Q: The target is a DUF3168 domain-containing protein from Oscillospiraceae: MTDPLTGLRAEMAAYLRESPLFEGIAVREEFPGGYKGVPTRQACVTVGISGVERAAAPGGRVKLTLRFDILCPPGGNPGCHSLFDRLCGALFFQKNAFGAVEIHCGDAAFDRETGCLVLTAEAVLAGLLLPNEDAEGEGFTDIIIKAKEV

The starting minibinder is: MSAEEIAKFIKDFIEDYLSKYGFEVSSELYYDEEEEEDILEIIVVYEETGKKTTMNFNLTKLSGSLNLMSPFNLNKIVDAVAEELEVEVRPR

Co-folded model of the target and the binder:
């Protein structure tokens, strides 16, 4: 048995780490708000899952809300809004357009525990979530593409 | 939920995403007697060239308390299909 939402979070974090837009930026997996209490001197982004909602479309479709906490030391480079621009670039304009419906951010706020300006962003992605009755089987991770001679 | 319902949900979700890249998607659900498993065959045809390939989902082995197909899975599918069919594709 795998934890599919934990897997999605991990895969998003890996995607950002591999993106040229995130060179020099630390990317961490955290619960929403999990950055608190960890001093940070480097610009970083945390990736978490903040919501799963049934989509209006039938057939197991869901809206997946990912939360990104963007932490930037004051006076550093990049700043929070610049890093948000990079996040939009990674999610909207690279080859792998995620079908992101929207991404939102709030105001930047200083967090005394980390010493950073923090900007929280949320992106909504489409997903398919199906029930399963067999705890020992496999998920959607083993996709096999086969050439078919016609 | 029946194998037929699951098969339809998977096919429709994949079809909606892949159509943005110019692919036609169809499916066949069948029982593999040797393995005693329900198999969903997804057939993908590139509209411009008519080239096609298939991918299989073992519905008997779908398991866990949740099964999630995400945009990461769909992007891997697009990349794998495009590579197999030797085409360059972009979302529309």
């Amino acid at each position: 048995m795998t934890d599919p939402l934990t897997g999605l979070r991990a895969e998003m974090a890996a995607y950002l780490r591999e993106s040229p837009l995130f060179e020099g930026i630390a990317v961490r997996e955290e619960f929403p708000g999990g950055y608190k209490g960890v001093p940070t001197r480097q610009a970083c982004v945390t990736v978490g899952i903040s919501g799963v909602e049934r989509a209006a479309a039938p057939g197991g479709r869901v809206k997946l809300t990912l939360r990104f906490d963007i932490l930037c030391p004051p006076g550093g480079n990049p700043g929070c809004h610049s890093l948000f621009d990079r996040l939009c670039g990674a999610l909207f304009f690279q080859k792998n357009a995620f079908g992101a419906v929207e991404i939102h951010c709030g105001d930047a706020a200083f967090d005394r525990e980390t010493g950073c300006l923090v900007l929280t962003a949320e992106a909504v992605l489409a997903g398919l979530l199906l029930p399963n009755e067999d705890a020992e089987g496999e998920g959607f991770t083993d996709i096999i593409i086969k050439a078919k001679e016609v | 939920m029946s194998a037929e319902e699951i098969a339809k949900f998977i096919k429709d979700f994949i079809e909606d995403y892949l159509s943005k890249y110019g692919f036609e998607v169809s499916s066949e659900l069948y029982y593999d007697e040797e393995e005693e498993e329900d198999i969903l065959e997804i057939i993908v045809v590139y509209e411009e060239t008519g080239k096609k390939t298939t991918m299989n989902f073992n519905l008997t082995k779908l398991s866990g308390s949740l099964n999630l197909m995400s945009p990461f899975n769909l992007n891997k599918i697009v990349d794998a299909v495009a590579e197999e069919l030797e085409v360059e594709v972009r979302p529309r």

A: All structures and outcomes here are computed predictions about the binding interface, not measurements.

Q: What does F9Y+S63N+M69Q do?

A: It is predicted to be severely damaging. In the parent, Phe9 on the first helix rests against target Gly59 and Leu130, while loop residue Ser63 makes little contact. Binder Met69 pairs backbones with target Leu128 and packs against it and Phe140. Polar replacements may suit these greasy surfaces poorly, but the variant has no reliable placement to show that.

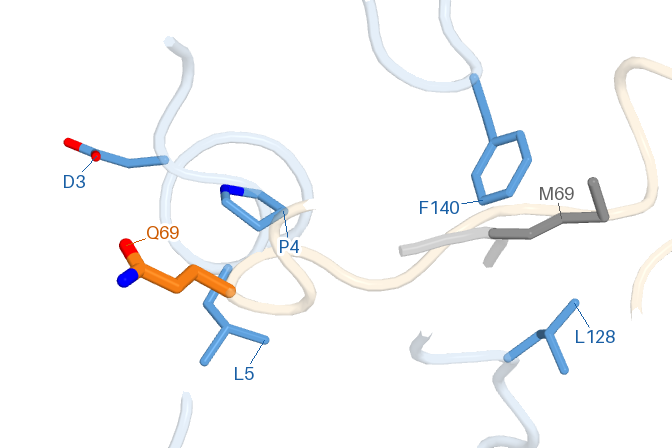
M69Q is overlaid on the parent's pose near target Leu128 and Phe140, with the old side chain gray, the new orange and target residues blue. These views use one predicted model apiece and draw its polar contacts as dashes; the text goes by what most predictions agree on, which may be fewer bonds.

Q: How about F13K+L68F+P71R?

A: That variant is predicted to bind far more weakly. The parent's helical Phe13 lies against target Arg61 and Ala126 through Leu128, its strand residue Leu68 among Pro4, Leu8, Leu64 and Leu129, and its Pro71 against Phe98, Leu125 and Ala126. No dependable complex emerges, perhaps because charge and bulk enter mostly nonpolar sites.

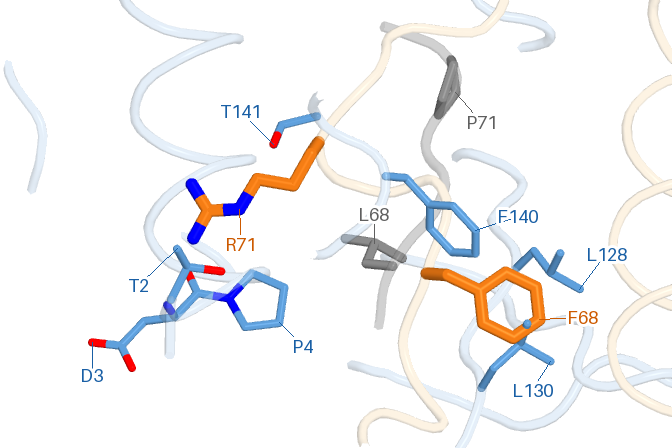
L68F+P71R is superimposed on the parent's pose, with target Pro4, Leu128 and Phe140.

Q: And K76H+D79H, on the second helix?

A: This pair is predicted to be very damaging. Binder Lys76 forms a salt bridge with target Glu11, whereas Asp79 only grazes target Asn96. Histidine, shorter than lysine and mostly neutral, probably cannot sustain that bridge, though the variant's position is uncertain.

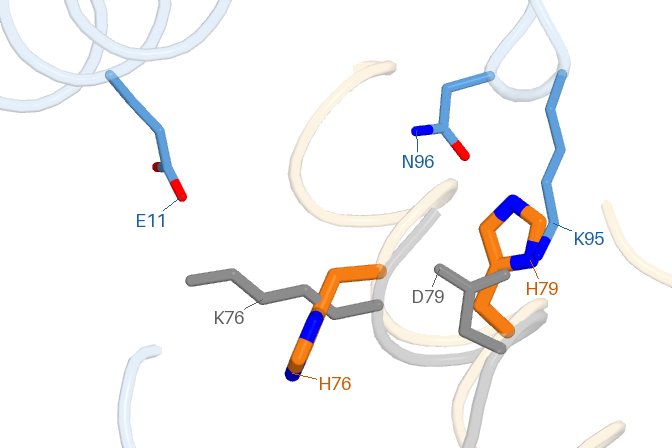
K76H+D79H appears on the parent's pose beside target Glu11, Lys95 and Asn96.

Q: What happens with F13I+N67V?

A: Much weaker binding is predicted. The parent's strand residue Asn67 pairs backbones with target Leu130 and touches Phe140. Valine could in principle keep that pairing, while isoleucine lacks binder Phe13's flat ring. Without a trustworthy complex, neither mutation can be singled out.

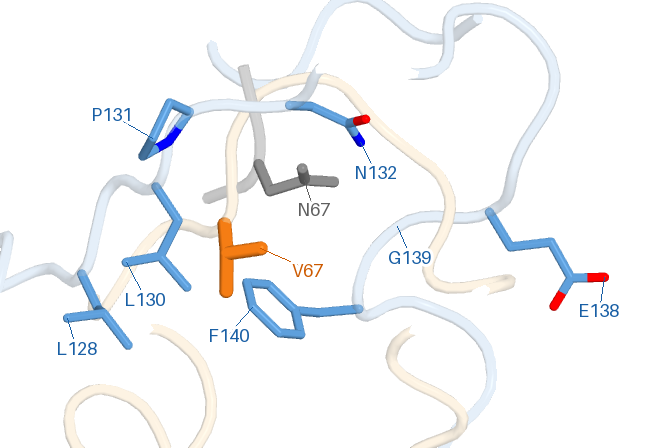
N67V is laid onto the parent's pose near target Leu130, Asn132 and Phe140.

Q: What about F13L+K52F?

A: It too is predicted to be highly damaging. The binder gives up its Phe13 ring and strand residue Lys52, which leans on target Val150. Both replacements are hydrophobic, yet no convincing arrangement results, so greasiness alone seems insufficient.

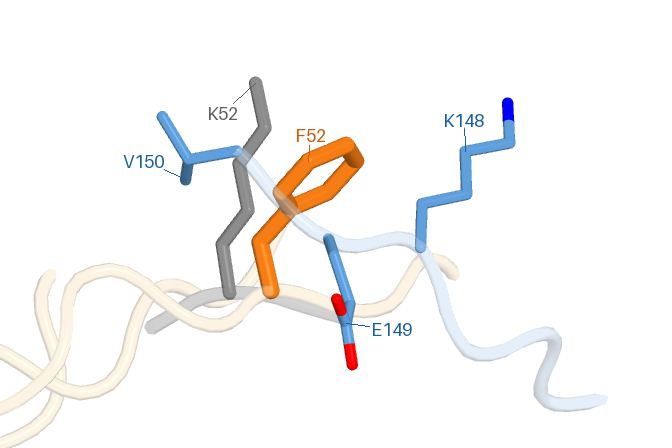
K52F is shown with target Lys148, Glu149 and Val150.

Q: How does L68G+N75D fare?

A: The design is predicted to bind much more weakly. Glycine removes the side chain that binder Leu68 tucks among the target's leucines, and aspartate adds charge where helical Asn75 meets target Asn96. Lost hydrophobic packing is a plausible cause, but the new contacts cannot be assigned.

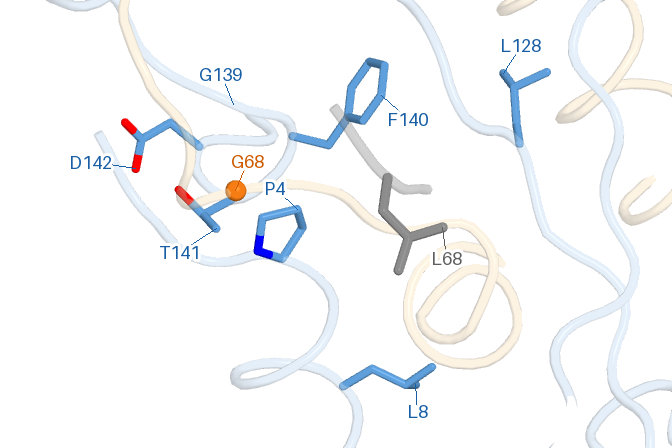
L68G is overlaid on the parent's pose with target Pro4, Leu8 and Leu128.

Q: What comes of I6K+N67I?

A: This pair is predicted to be advantageous, and the variant becomes the parent. On the first helix, Ile6 only brushes target Leu130, whereas Lys6 forms a salt bridge with target Glu133. Binder Ile67 keeps the backbone bond to Leu130 and the Phe140 contact, adding packing against Leu130 and Asn132. Charge pairing, a strand-friendly hydrophobic side chain or both may help, despite losses elsewhere, including binder Leu66's contact with target Pro4.

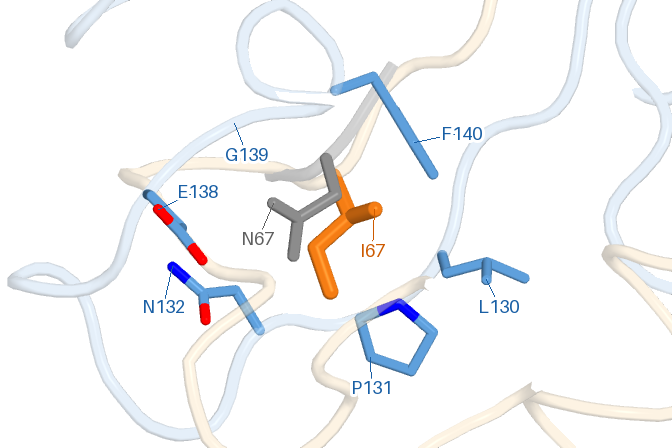
N67I is shown beside target Leu130, Asn132 and Phe140.

Q: From that parent, what does F13L+F72K do?

A: It is predicted to be severely damaging. Phe72, on the binder's second helix, contacts target Leu8, Glu11, Met12, Tyr15 and Phe98. Removing this ring along with binder Phe13's may cost too much packing, although the variant cannot be placed with confidence.

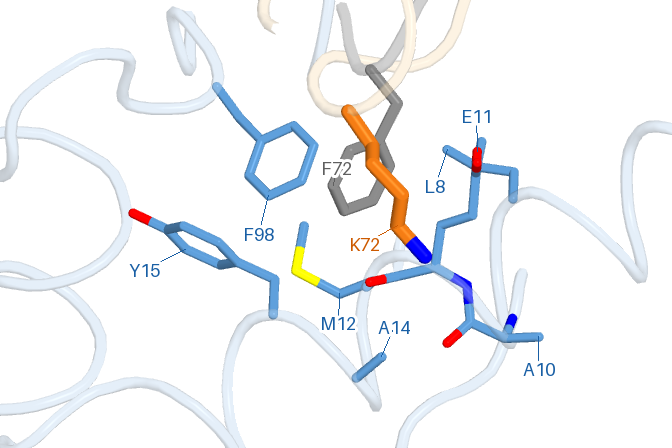
F72K is superimposed on the parent's pose near target Glu11, Tyr15 and Phe98.

Q: And T54W+L68W?

A: Binding is predicted to be far weaker. The parent's strand residue Thr54 pairs backbones with target Lys146, and Leu68 occupies the target's leucine-rich patch. Tryptophan may be too large there, but no reliable complex is available to separate the two mutations.

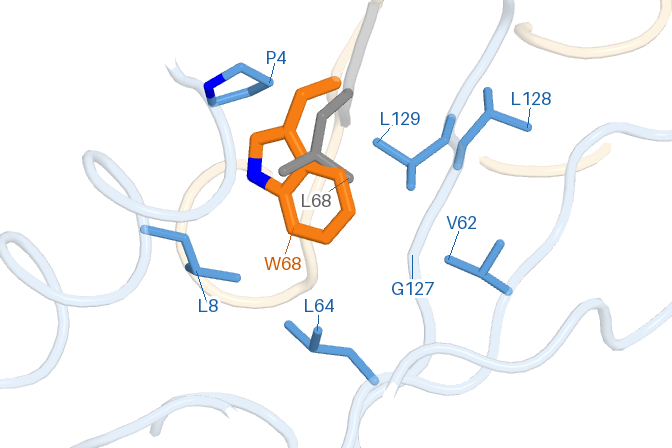
L68W is drawn among target Pro4, Leu8, Leu64 and Leu129.

Q: What is the outcome of S65L+L66Y?

A: The variant is predicted to bind more tightly and takes over as parent. Loop residue Ser65 hardly reaches the target, while Leu65 meets target Met1. On the adjoining strand, Leu66 touches target Leu129, and Tyr66 spans both Leu129 and Pro4. Binder Leu68 also gains target Leu5, so broader nonpolar coverage may outweigh losses such as binder Asp79's hydrogen bond to target Asn96.

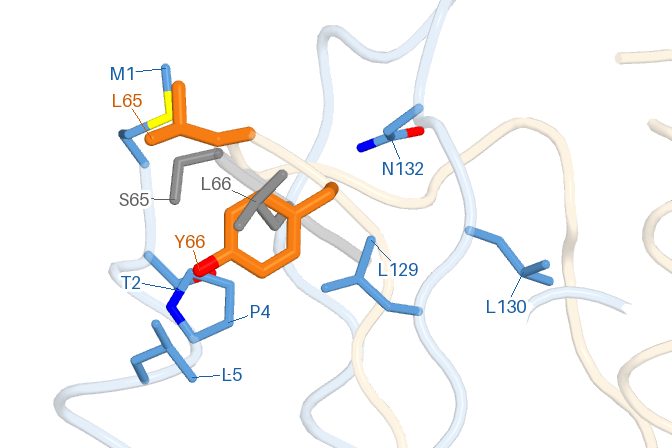
S65L+L66Y is shown with target Met1, Pro4 and Leu129.

Q: How does F57V+P71T+F72R turn out?

A: It is predicted to be advantageous, and all three mutations carry forward. Binder Pro71 rests against target Phe98, Gly99 and Leu125. Thr71 instead hydrogen-bonds to the backbones of Phe98 and Gly99 and pairs its own backbone with Ala126. Arg72 gives up much of Phe72's packing but keeps target Phe98, adding a backbone bond to it, a hydrogen bond to Ala97's backbone and a salt bridge with Glu11.

Threonine supplies a hydroxyl and a backbone NH that proline lacks, and arginine complements the acidic glutamate. This network may compensate for strand residue Val57, which loses Phe57's contact with target Ile143 and makes no lasting replacement.

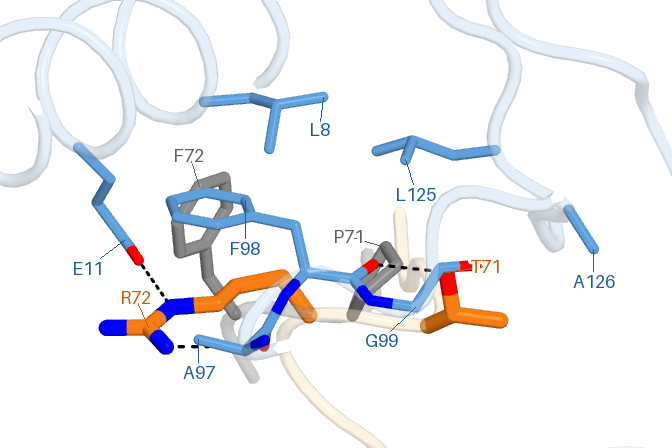
P71T+F72R appears with target Glu11, Ala97, Phe98, Gly99 and Ala126.

Q: What about K6R+F13M?

A: That pair is predicted to be damaging, so the parent stays. Binder Lys6, now hydrogen-bonded to target Asn132, gives way to an arginine that touches Leu130 and forms a salt bridge with Asp134. Met13 reaches the same target residues as Phe13. The contacts do not explain the loss, though flexible methionine may fit less snugly than a ring.

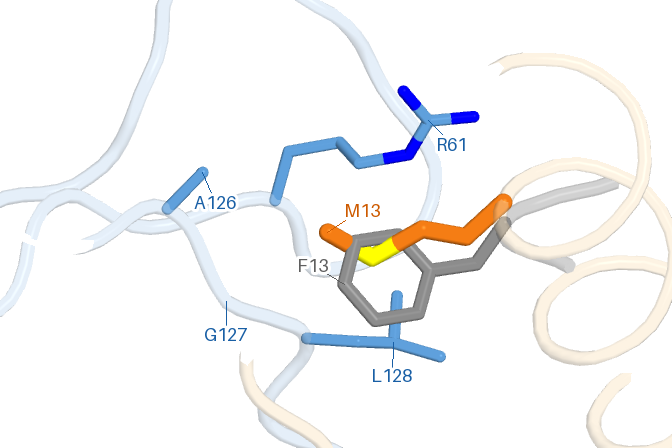
F13M is shown against target Arg61, Ala126, Gly127 and Leu128.

Q: What does the G64S+Y66E trial give?

A: The variant is predicted to bind far more weakly. Binder loop residue Gly64 hydrogen-bonds through its backbone to target Asn132, which Ser64 merely skims. Glu66 keeps target Leu129 but loses Pro4, and binder Arg72 loses its backbone bond to Phe98. The loop may need glycine's flexibility, and a charge probably suits the nonpolar patch poorly.

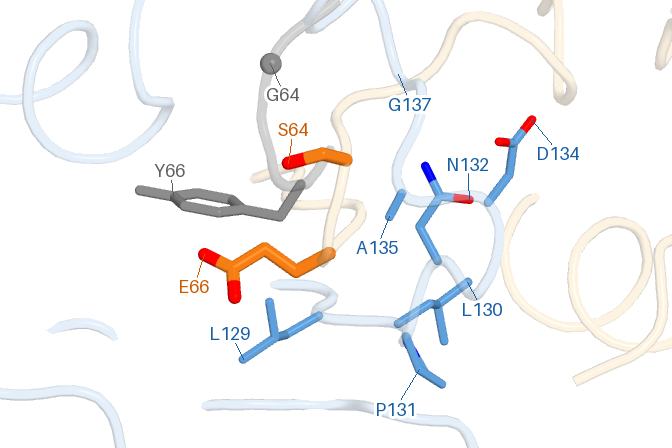
G64S+Y66E is drawn with target Leu129, Asn132 and Ala135.

Q: And G64A+Y66L?

A: It is predicted to be damaging, though less so. Ala64 also loses the bond to target Asn132, and Leu66 holds Leu129 without Pro4. Binder Ser63 picks up a backbone bond to Asn132, which, along with leucine's lack of charge, may soften the loss.

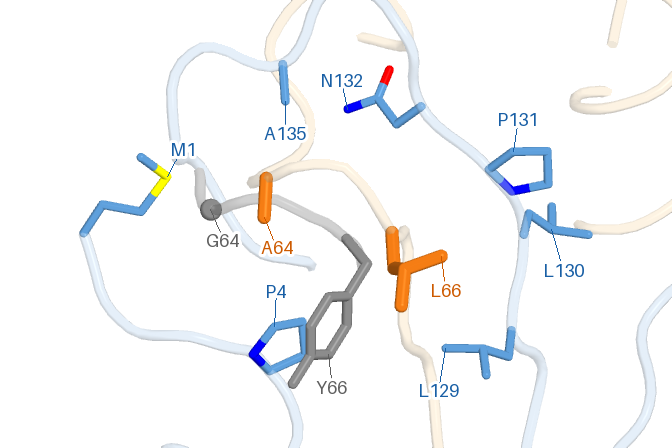
G64A+Y66L is shown near target Pro4, Leu129 and Asn132.

Q: How does I67V+R72F compare with the parent?

A: It is predicted to bind more weakly. Val67 keeps its backbone bond to target Leu130 but trades packing there for Phe140. Phe72 retains target Phe98 while losing the Ala97 hydrogen bond and Glu11 salt bridge, and binder Lys76 loses its Glu11 bridge too. Either the lost charge pairing or the smaller strand side chain could be responsible.

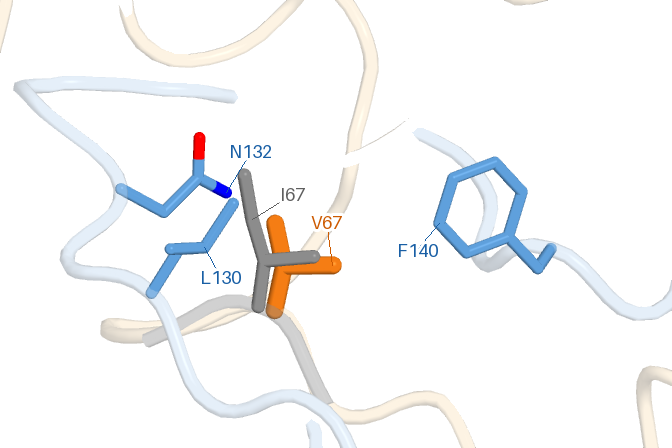
I67V is shown with target Leu130, Asn132 and Phe140, the parent laid onto the variant's pose.

Q: Which design is best overall?

A: The one carrying I6K+F57V+S65L+L66Y+N67I+P71T+F72R, which has a confidently modelled interface and is predicted to bind far more tightly than the start: MSAEEKAKFIKDFIEDYLSKYGFEVSSELYYDEEEEEDILEIIVVYEETGKKTTMNVNLTKLSGLYILMSTRNLNKIVDAVAEELEVEVRPR

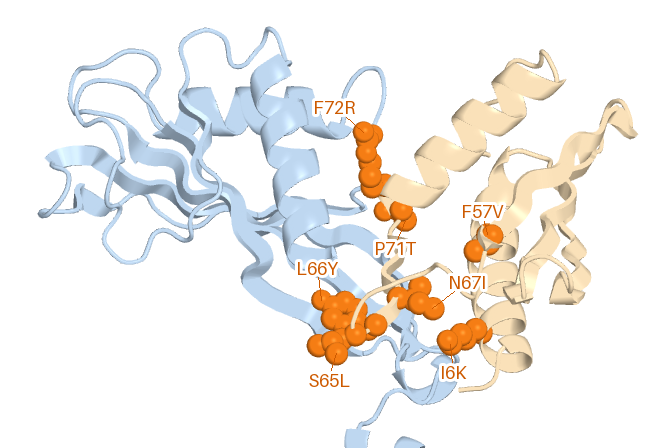
The whole final complex shows the target in pale blue, the binder in pale orange and side chains differing from the start as orange spheres.

Q: What does this target want from a binder?

A: The predictions favor backbone pairing from binder positions 67 and 69 to target Leu130 and Leu128, surrounded by well-fitted hydrophobic side chains. These are the binder's Phe13 against target Arg61 and Leu128, Tyr66 across Pro4 and Leu129, Ile67 on Leu130, and Leu68 in the leucine-rich patch.

Around that core, they favor binder Gly64 beside target Asn132, Thr71 bonding to the target backbone, and positive Arg72 and Lys76 facing target Glu11. They disfavor variants that replace binder Phe13 or Gly64, resize Leu68, put an acid at 66 or give up the bridges to Glu11. Every trial combines mutations, so each single-position preference remains an inference.